# Fitting a nanobody to an anti-sigma factor antagonist

The surface this nanobody covers is a largely hydrophobic helical face with a neighbouring loop, edged by charged side chains. It belongs to an anti-sigma factor antagonist from an Acidobacteriota bacterium. Every structure and binding effect described here is computed, not measured.

Target sequence: MIVGERRIGDVTVLDLKGRLVFDEGDAVLREHINALVEGGRTHIVLNLLDVTYVDSCGIGVLVSKFVSLRRKGGDLRLVHVTPRSRRLMEITKLMDVFRIFESEAEAIASFSGEPAA

Starting nanobody: QVQLVESGGGLVQPGGSLRLSCAASGFTLDDYFMYWVRQAPGKGPEWLSHMFSDIDTIKYTDSVKGRFTISRDNAKNTLYLQMNSLKPDDTAVYYCVALDYEDGVKDYWGQGTQVTVSS

Folding the sequences together gives this model.
């Protein structure tokens, strides 16, 4: 899995490409977000458009990093959740845990009204 | 070993109240996403609400919003569901569910407690 990073003000957009699965994409994403948090960036948008496959370990890392970001006063917000990812999140009842947007612009704008973390 | 034990179910009249308890053992309740789920006869499971520490926004399904309240007591390692204004349609087996996410998403279920709302 490849992680692209874009910074738009205090919002970081991560463009995920490939497989978000055990012992591959999950480790890459975890390390990338950990580095952002260490650097003080806690407003994160995940773009899932190009995620071709996801398993329960991949969903688990999304939850783990959501927890880490919320504990730092930030958030993990999602855009372009694929039918595969949506199905897994629905089965595990995690759709209500995340804020999910239909467009990147909406996801980025969702942080504009946030109090300083 | 993760174990969940629900209690507090019973027979109650319409408009009545019950408080369900879920005693957790083998883990710290505050470290897991905790859910209340109910299953009425002949229906699929309905996921009512969830709670994770004090960092998650508590949400309720529309059918129980304003009537049910999820809460926890960390000293007793116990999850609660306060159910008010009960209706016959609330008749179901109520389950406590713990969701683990650290090594893939896994859920753990209690045995359930029966709630019957009938005049």
């Amino acid at each position: 899995m490849i992680v692209g990073e874009r910074r738009i003000g205090d919002v970081t957009v991560l463009d995920l490409k490939g497989r978000l699965v055990f012992d591959e994409g999950d480790a890459v994403l975890r390390e990338h977000i950990n580095a952002l948090v260490e650097g003080g960036r806690t407003h994160i948008v995940l773009n899932l458009l190009d995620v071709t496959y996801v398993d329960s370990c991949g969903i688990g890392v999304l939850v783990s990093k959501f927890v880490s970001l919320r504990r730092k006063g930030g958030d993990l917000r999602l855009v372009h959740v694929t039918p595969r990812s949506r199905r897994l999140m629905e089965i595990t009842k995690l759709m209500d845990v995340f804020r999910i947007f239909e467009s990147e612009a909406e996801a980025i704008a969702s942080f504009s009204g946030e109090p300083a973390a | 070993q993760v174990q969940l034990v629900e209690s507090g179910g019973g027979l109650v009249q319409p408009g009545g109240s019950l408080r369900l308890s879920c005693a957790a053992s083998g883990f710290t309740l505050d470290d897991y996403f905790m859910y209340w789920v109910r299953q009425a006869p002949g229906k699929g499971p309905e996921w009512l609400s969830h709670m994770f520490s004090d960092i998650d926004t508590i949400k309720y399904t529309d059918s129980v919003k304003g009537r049910f309240t999820i809460s926890r007591d960390n000293a007793k390692n116990t999850l609660y569901l306060q159910m008010n204004s009960l209706k016959p349609d609330d008749t179901a087996v109520y389950y406590c569910v713990a969701l683990d996410y650290e090594d893939g998403v896994k859920d753990y279920w209690g045995q359930g407690t029966q709630v019957t709302v009938s005049s």

Residues are numbered sequentially along each chain, without an antibody scheme. Mutations are always in the nanobody, and each design is built from and compared with the incumbent, the best so far.

## F33S

What does serine do at CDR1 position 33?

Prediction: F33S is expected to diminish binding sharply. The phenylalanine rests against target V63, F66, V67 and V97, whereas the mutant finds no reliable pose. Small, polar serine probably leaves this greasy patch uncovered.

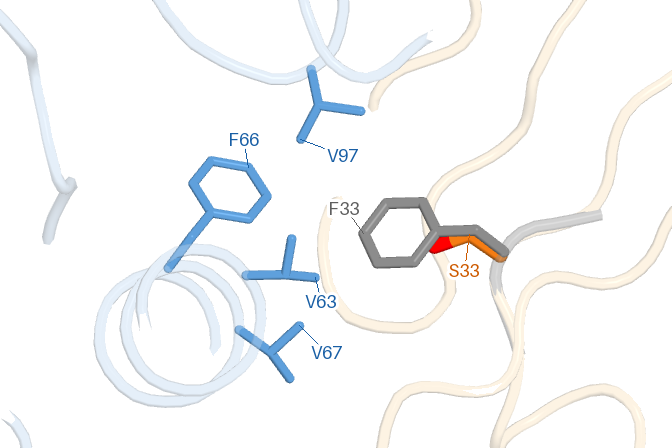
F33S is overlaid on the earlier pose by target V63, F66, V67 and V97, with the old side chain gray, the new orange and the target blue. These views use one predicted model apiece and draw its polar contacts as dashes; some don't hold up in repeat predictions, and the text doesn't count them.

## G104L

How does leucine fare at CDR3 position 104?

Prediction: Binding is predicted to weaken greatly. Glycine only grazes target S56 and C57, and with leucine the model cannot settle on a pose. Such light contacts leave the cause unclear.

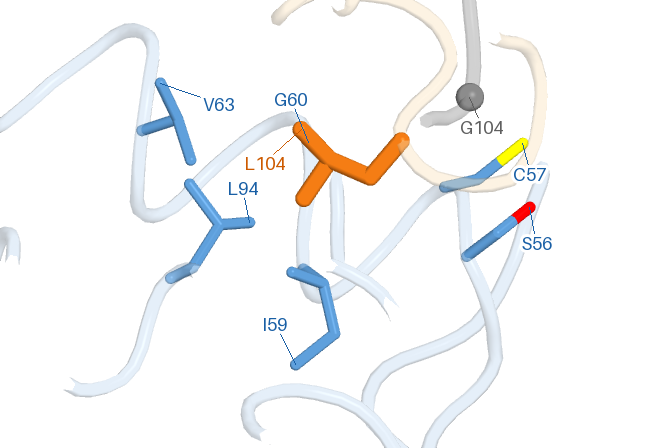
G104L is overlaid on the earlier pose near target S56, C57 and I59.

## F33L

And leucine at position 33?

Prediction: F33L is predicted to weaken binding. No dependable pose emerges, so hydrophobicity alone seems insufficient to replace the flat ring against the target's valines.

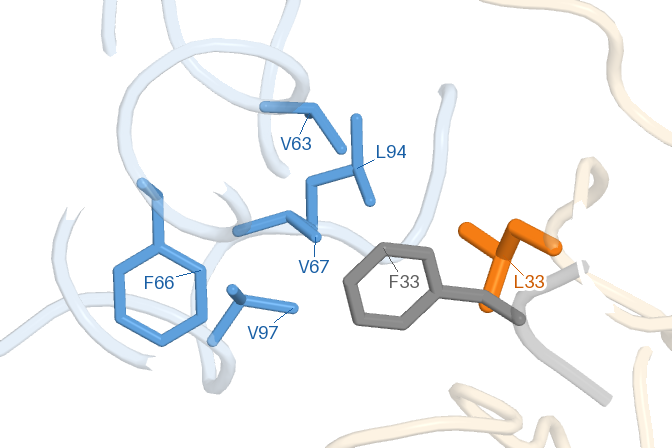
F33L is shown with target V63, F66, V67 and V97.

## D107L

What follows from exchanging this CDR3 aspartate for leucine?

Prediction: D107L is predicted to boost binding and becomes the incumbent. Aspartate has no lasting contact, while leucine brushes target I91 and T92. A nonpolar group plausibly suits that edge better than a charge.

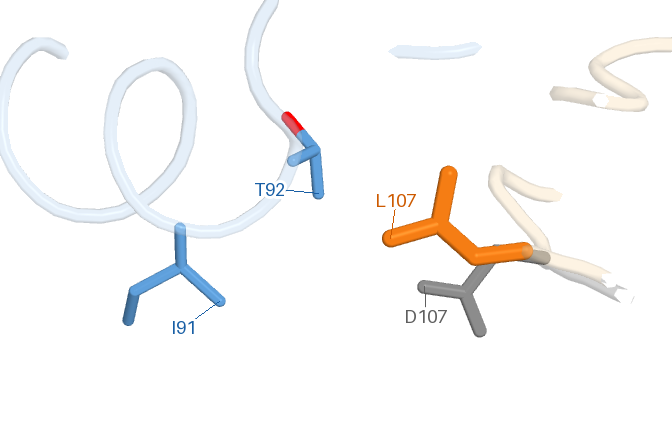
D107L is shown with target I91 and T92.

## F52I, D54L, D56G and Y101F

What happens when three CDR2 mutations accompany one in CDR3?

Prediction: The set is predicted to strengthen binding and is carried forward. Position 52 shifts from target V67 to V97. Unlike the aspartate it replaces, L54 engages the target, lying against V67 and hydrogen-bonding through its backbone to R71. G56 gives up faint contacts with target R70 and V97, while F101 keeps V63 and S64 but loses V67. Better hydrophobic coverage may help, but no single mutation can be credited.

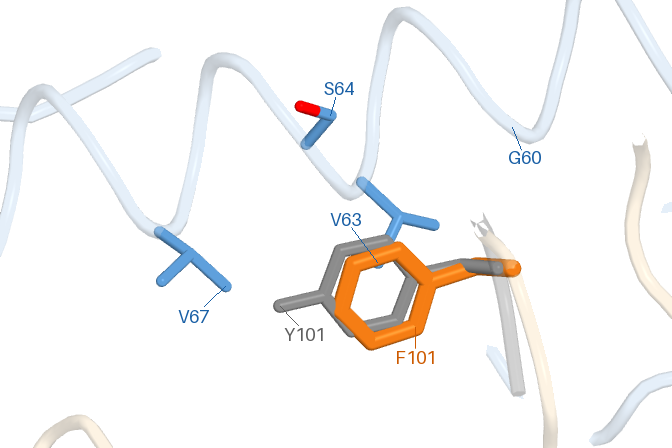
Y101F is shown with target G60, V63, S64 and V67.

## T57G, F101I, G104V and V105L

How does this combination across CDR2 and CDR3 perform?

Prediction: It is predicted to diminish binding severely, and no credible pose remains. In the incumbent, T57 and G104 barely reach the target, F101 covers target V63 and S64, and V105 meets S56, I59 and T92, with a backbone hydrogen bond to S56. Any of the changes could be responsible.

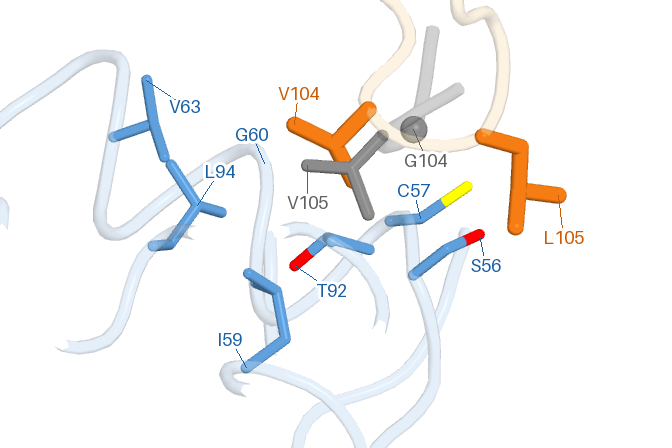
V105L and G104V are shown near target S56, C57, I59 and T92.

## D103Y

What does tyrosine do at CDR3 position 103?

Prediction: Modelled binding is essentially unchanged, and the incumbent stays. Both residues merely skim target C57, suggesting that this position contributes little.

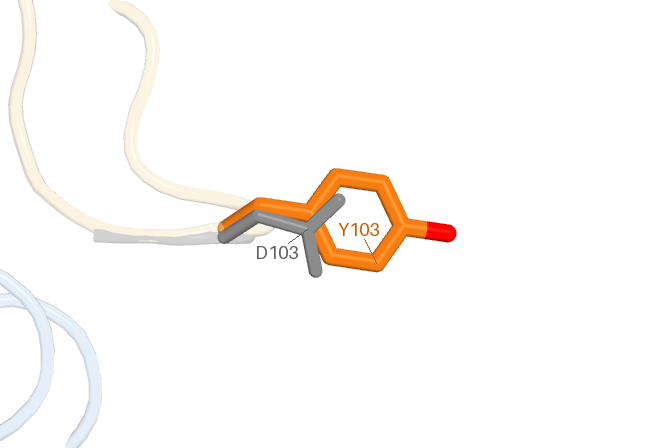
D103Y is shown with no target residue near enough to draw.

## Y35R

What if this CDR1 tyrosine becomes arginine?

Prediction: Y35R is predicted to weaken binding drastically. Tyrosine lies against target K93 and hydrogen-bonds to its backbone; arginine yields no reliable pose. Losing the ring and placing a positive charge beside lysine may both hurt.

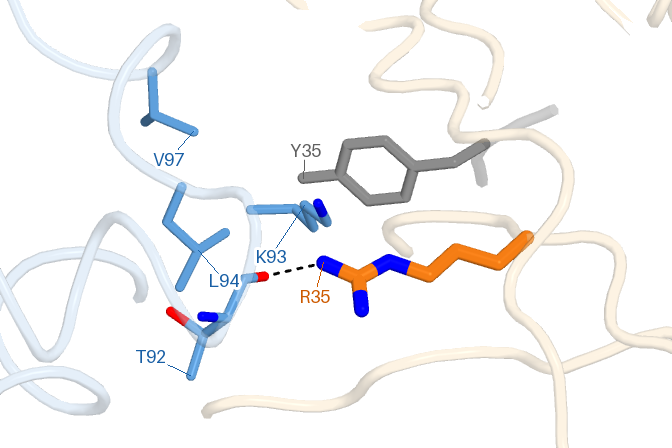
Y35R is shown with target T92, K93, L94 and V97.

## T57I

How does isoleucine compare with threonine in CDR2?

Prediction: Binding is predicted to diminish. Threonine grazes target R70, and isoleucine adds only a faint touch of F66. Nanobody L54 loses its hydrogen bond to target R71, though these small shifts offer no firm explanation.

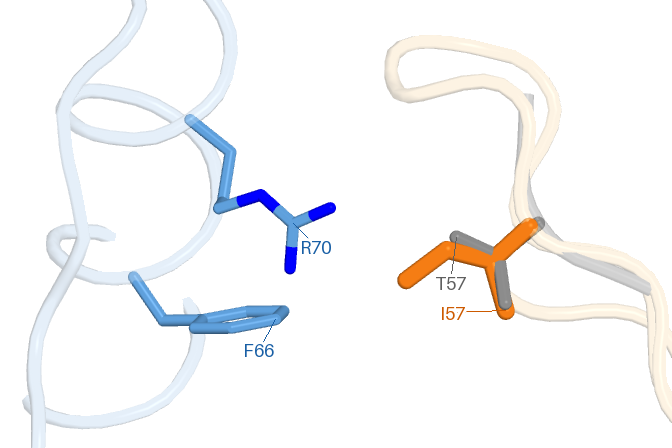
T57I is shown with target F66 and R70.

## F33Y

What does an added hydroxyl do at position 33?

Prediction: A large loss of binding is predicted. F33 now sits among target V63, V67, L94 and V97, and tyrosine gives no trustworthy pose. The hydroxyl probably finds neither room nor a polar partner there.

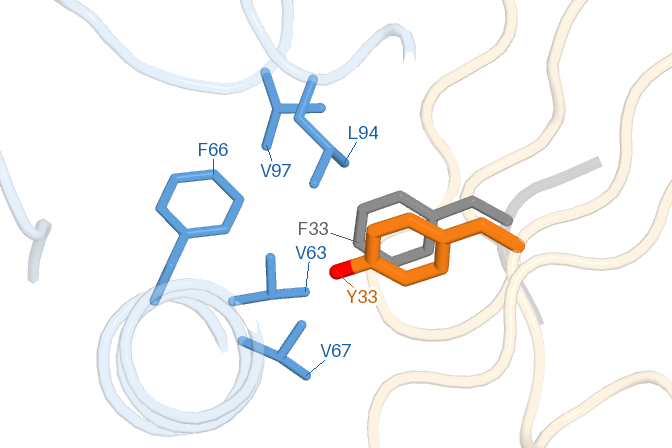
F33Y is shown with target V63, V67, L94 and V97.

## L107F

What about an aromatic ring at position 107?

Prediction: L107F is predicted to weaken binding. Phenylalanine presses on target T92 but loses leucine's light touch on I91, and the distant bond from nanobody L54 to target R71 disappears. The ring may fit this edge less well.

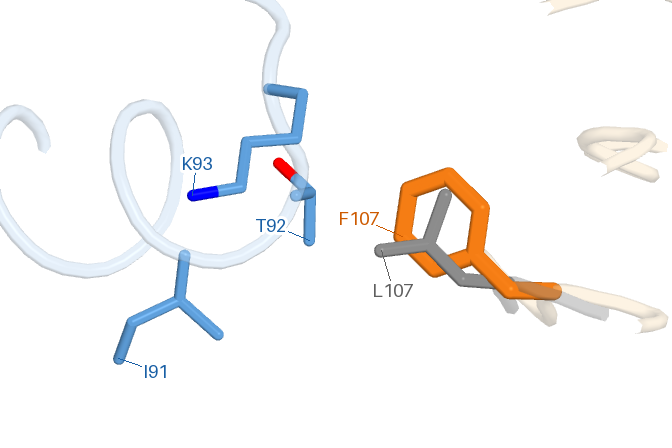
L107F is shown with target I91, T92 and K93.

## I55T

What results from threonine at CDR2 position 55?

Prediction: Binding is expected to diminish substantially. Threonine retains target F66 and R70 but loses V67, and hydrogen bonds to target R71 and D96 vanish elsewhere. Isoleucine's larger nonpolar surface probably helps seat the loop.

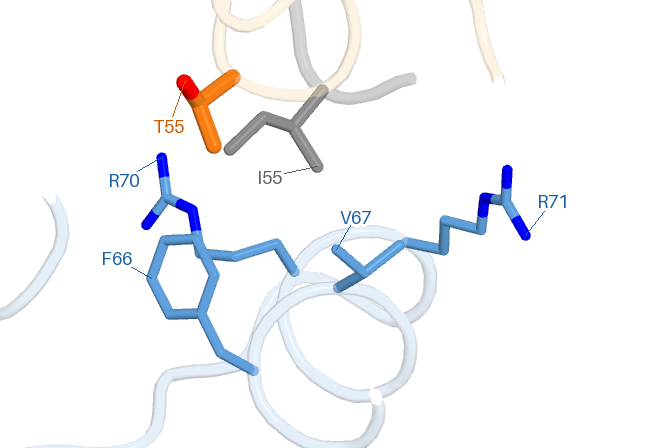
I55T is shown with target F66, V67, R70 and R71.

## L54P, K59E, F101Y and G104N

How do these four mutations act together?

Prediction: Together they are predicted to weaken binding. P54 preserves leucine's contacts, Y101 adds target V67, and N104 sits more firmly against S56 and C57. E59, however, loses lysine's hydrogen bond to the target D96 backbone. Placing an acid near aspartate is a plausible cost, though it is not tested alone.

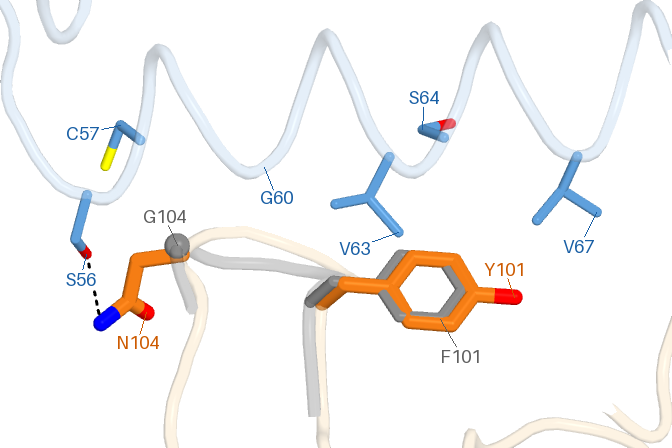
F101Y and G104N are shown near target S56, C57, V63, S64 and V67.

## L107S

How does serine behave at position 107?

Prediction: L107S is predicted to diminish binding greatly. The touch on target I91 and T92 is gone, as are nanobody L99's contact with target L94 and V105's hydrogen bond to target S56. Leucine may help position the whole CDR3 loop.

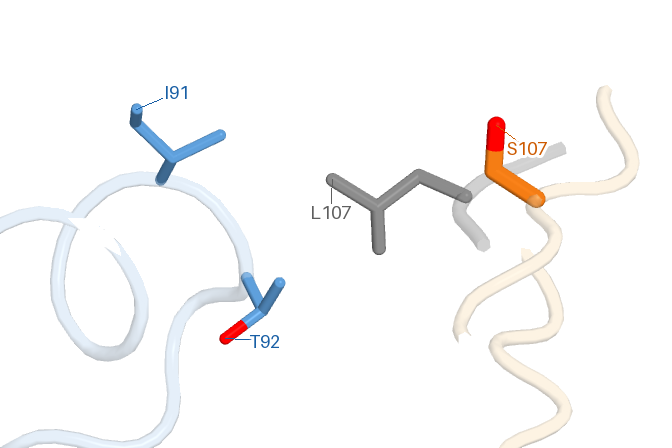
L107S is shown with target I91 and T92.

## L54W

What does tryptophan do at position 54?

Prediction: Binding is predicted to weaken markedly. Tryptophan keeps target V67 and leans on R70 and R71, but the backbone hydrogen bond to R71 is absent. Despite its wider reach, the bulky ring may disturb the fit.

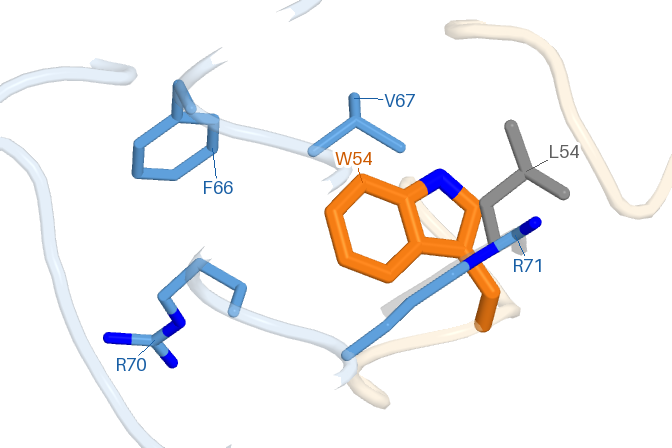
L54W is shown with target F66, V67, R70 and R71.

## F101Y

What happens when only position 101 returns to tyrosine?

Prediction: F101Y is predicted to boost binding and becomes the incumbent. Either ring covers target V63 and S64, so direct contacts do not explain the gain. Elsewhere, nanobody V105 trades side-chain contact with target S56 for L94. L54 now rests against target R71 without the hydrogen bond, so that bond appears dispensable. The earlier setback involving F101Y probably comes from its companion mutations.

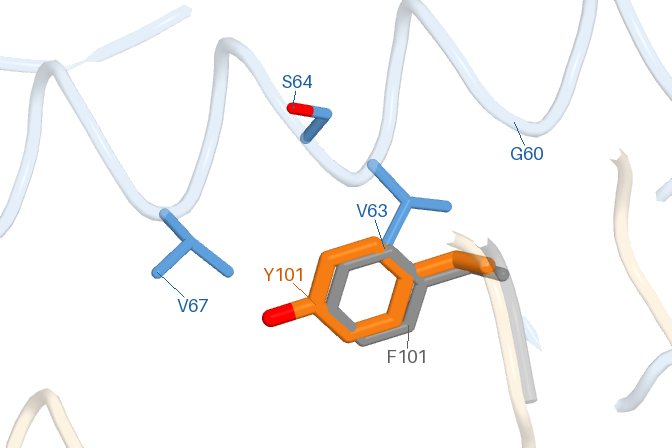
F101Y is shown with target G60, V63, S64 and V67.

## Y35T

How does threonine's hydroxyl compare with tyrosine's?

Prediction: Y35T is predicted to weaken binding severely, leaving no dependable pose. Threonine is probably too short to reproduce tyrosine's packing and hydrogen bond at target K93.

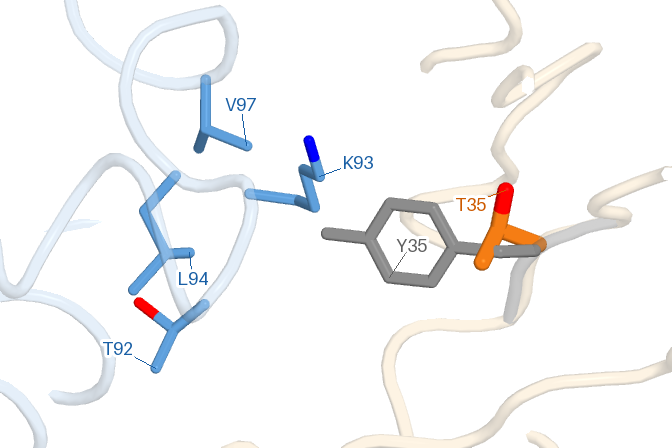
Y35T is overlaid on the earlier pose near target T92, K93, L94 and V97.

## G104R

What does arginine do at position 104?

Prediction: Computed binding stays about level, so the incumbent remains. Arginine meets target S56 and C57 more fully than glycine, while other CDR3 contacts are gained and lost. Size alone therefore seems not to explain the earlier G104L result.

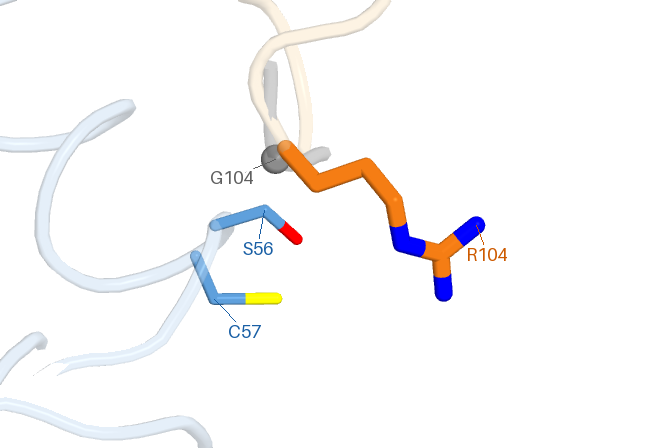
G104R is shown with target S56 and C57.

## The resulting nanobody

The best design carries F52I, D54L, D56G and D107L, with Y101 restored. It is predicted to bind far more strongly than the start, although its modelled interface is only moderately certain.

Final sequence: QVQLVESGGGLVQPGGSLRLSCAASGFTLDDYFMYWVRQAPGKGPEWLSHMISLIGTIKYTDSVKGRFTISRDNAKNTLYLQMNSLKPDDTAVYYCVALDYEDGVKLYWGQGTQVTVSS

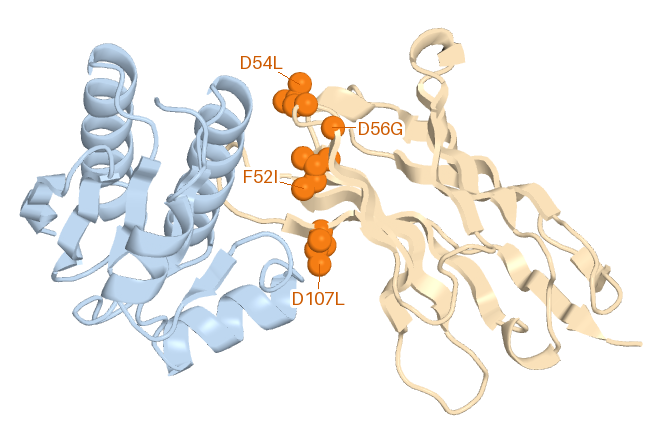
The final complex shows the target in pale blue, the nanobody in pale orange and side chains differing from the start as orange spheres.

## What this target wants

The predictions favor phenylalanine at nanobody position 33, against target V63, V67, L94 and V97, and tyrosine at 35, against K93. In CDR2 they favor medium-sized aliphatic residues: I52 on target V97, and L54 and I55 around V67, with K59 reaching the D96 backbone. In CDR3 they favor tyrosine at 101, over target V63 and S64, and leucine at 107, beside I91 and T92. Nanobody W47, L99 and V105 also carry hydrophobic contacts, but are never varied alone.

The predictions argue against replacing F33 or Y35, and against threonine at 55, isoleucine at 57, tryptophan at 54, leucine at 104, and serine or phenylalanine at 107. Tyrosine at 103 and arginine at 104 are tolerated without predicted benefit. Side chains that match the local shape fare better in these models than those that simply add bulk.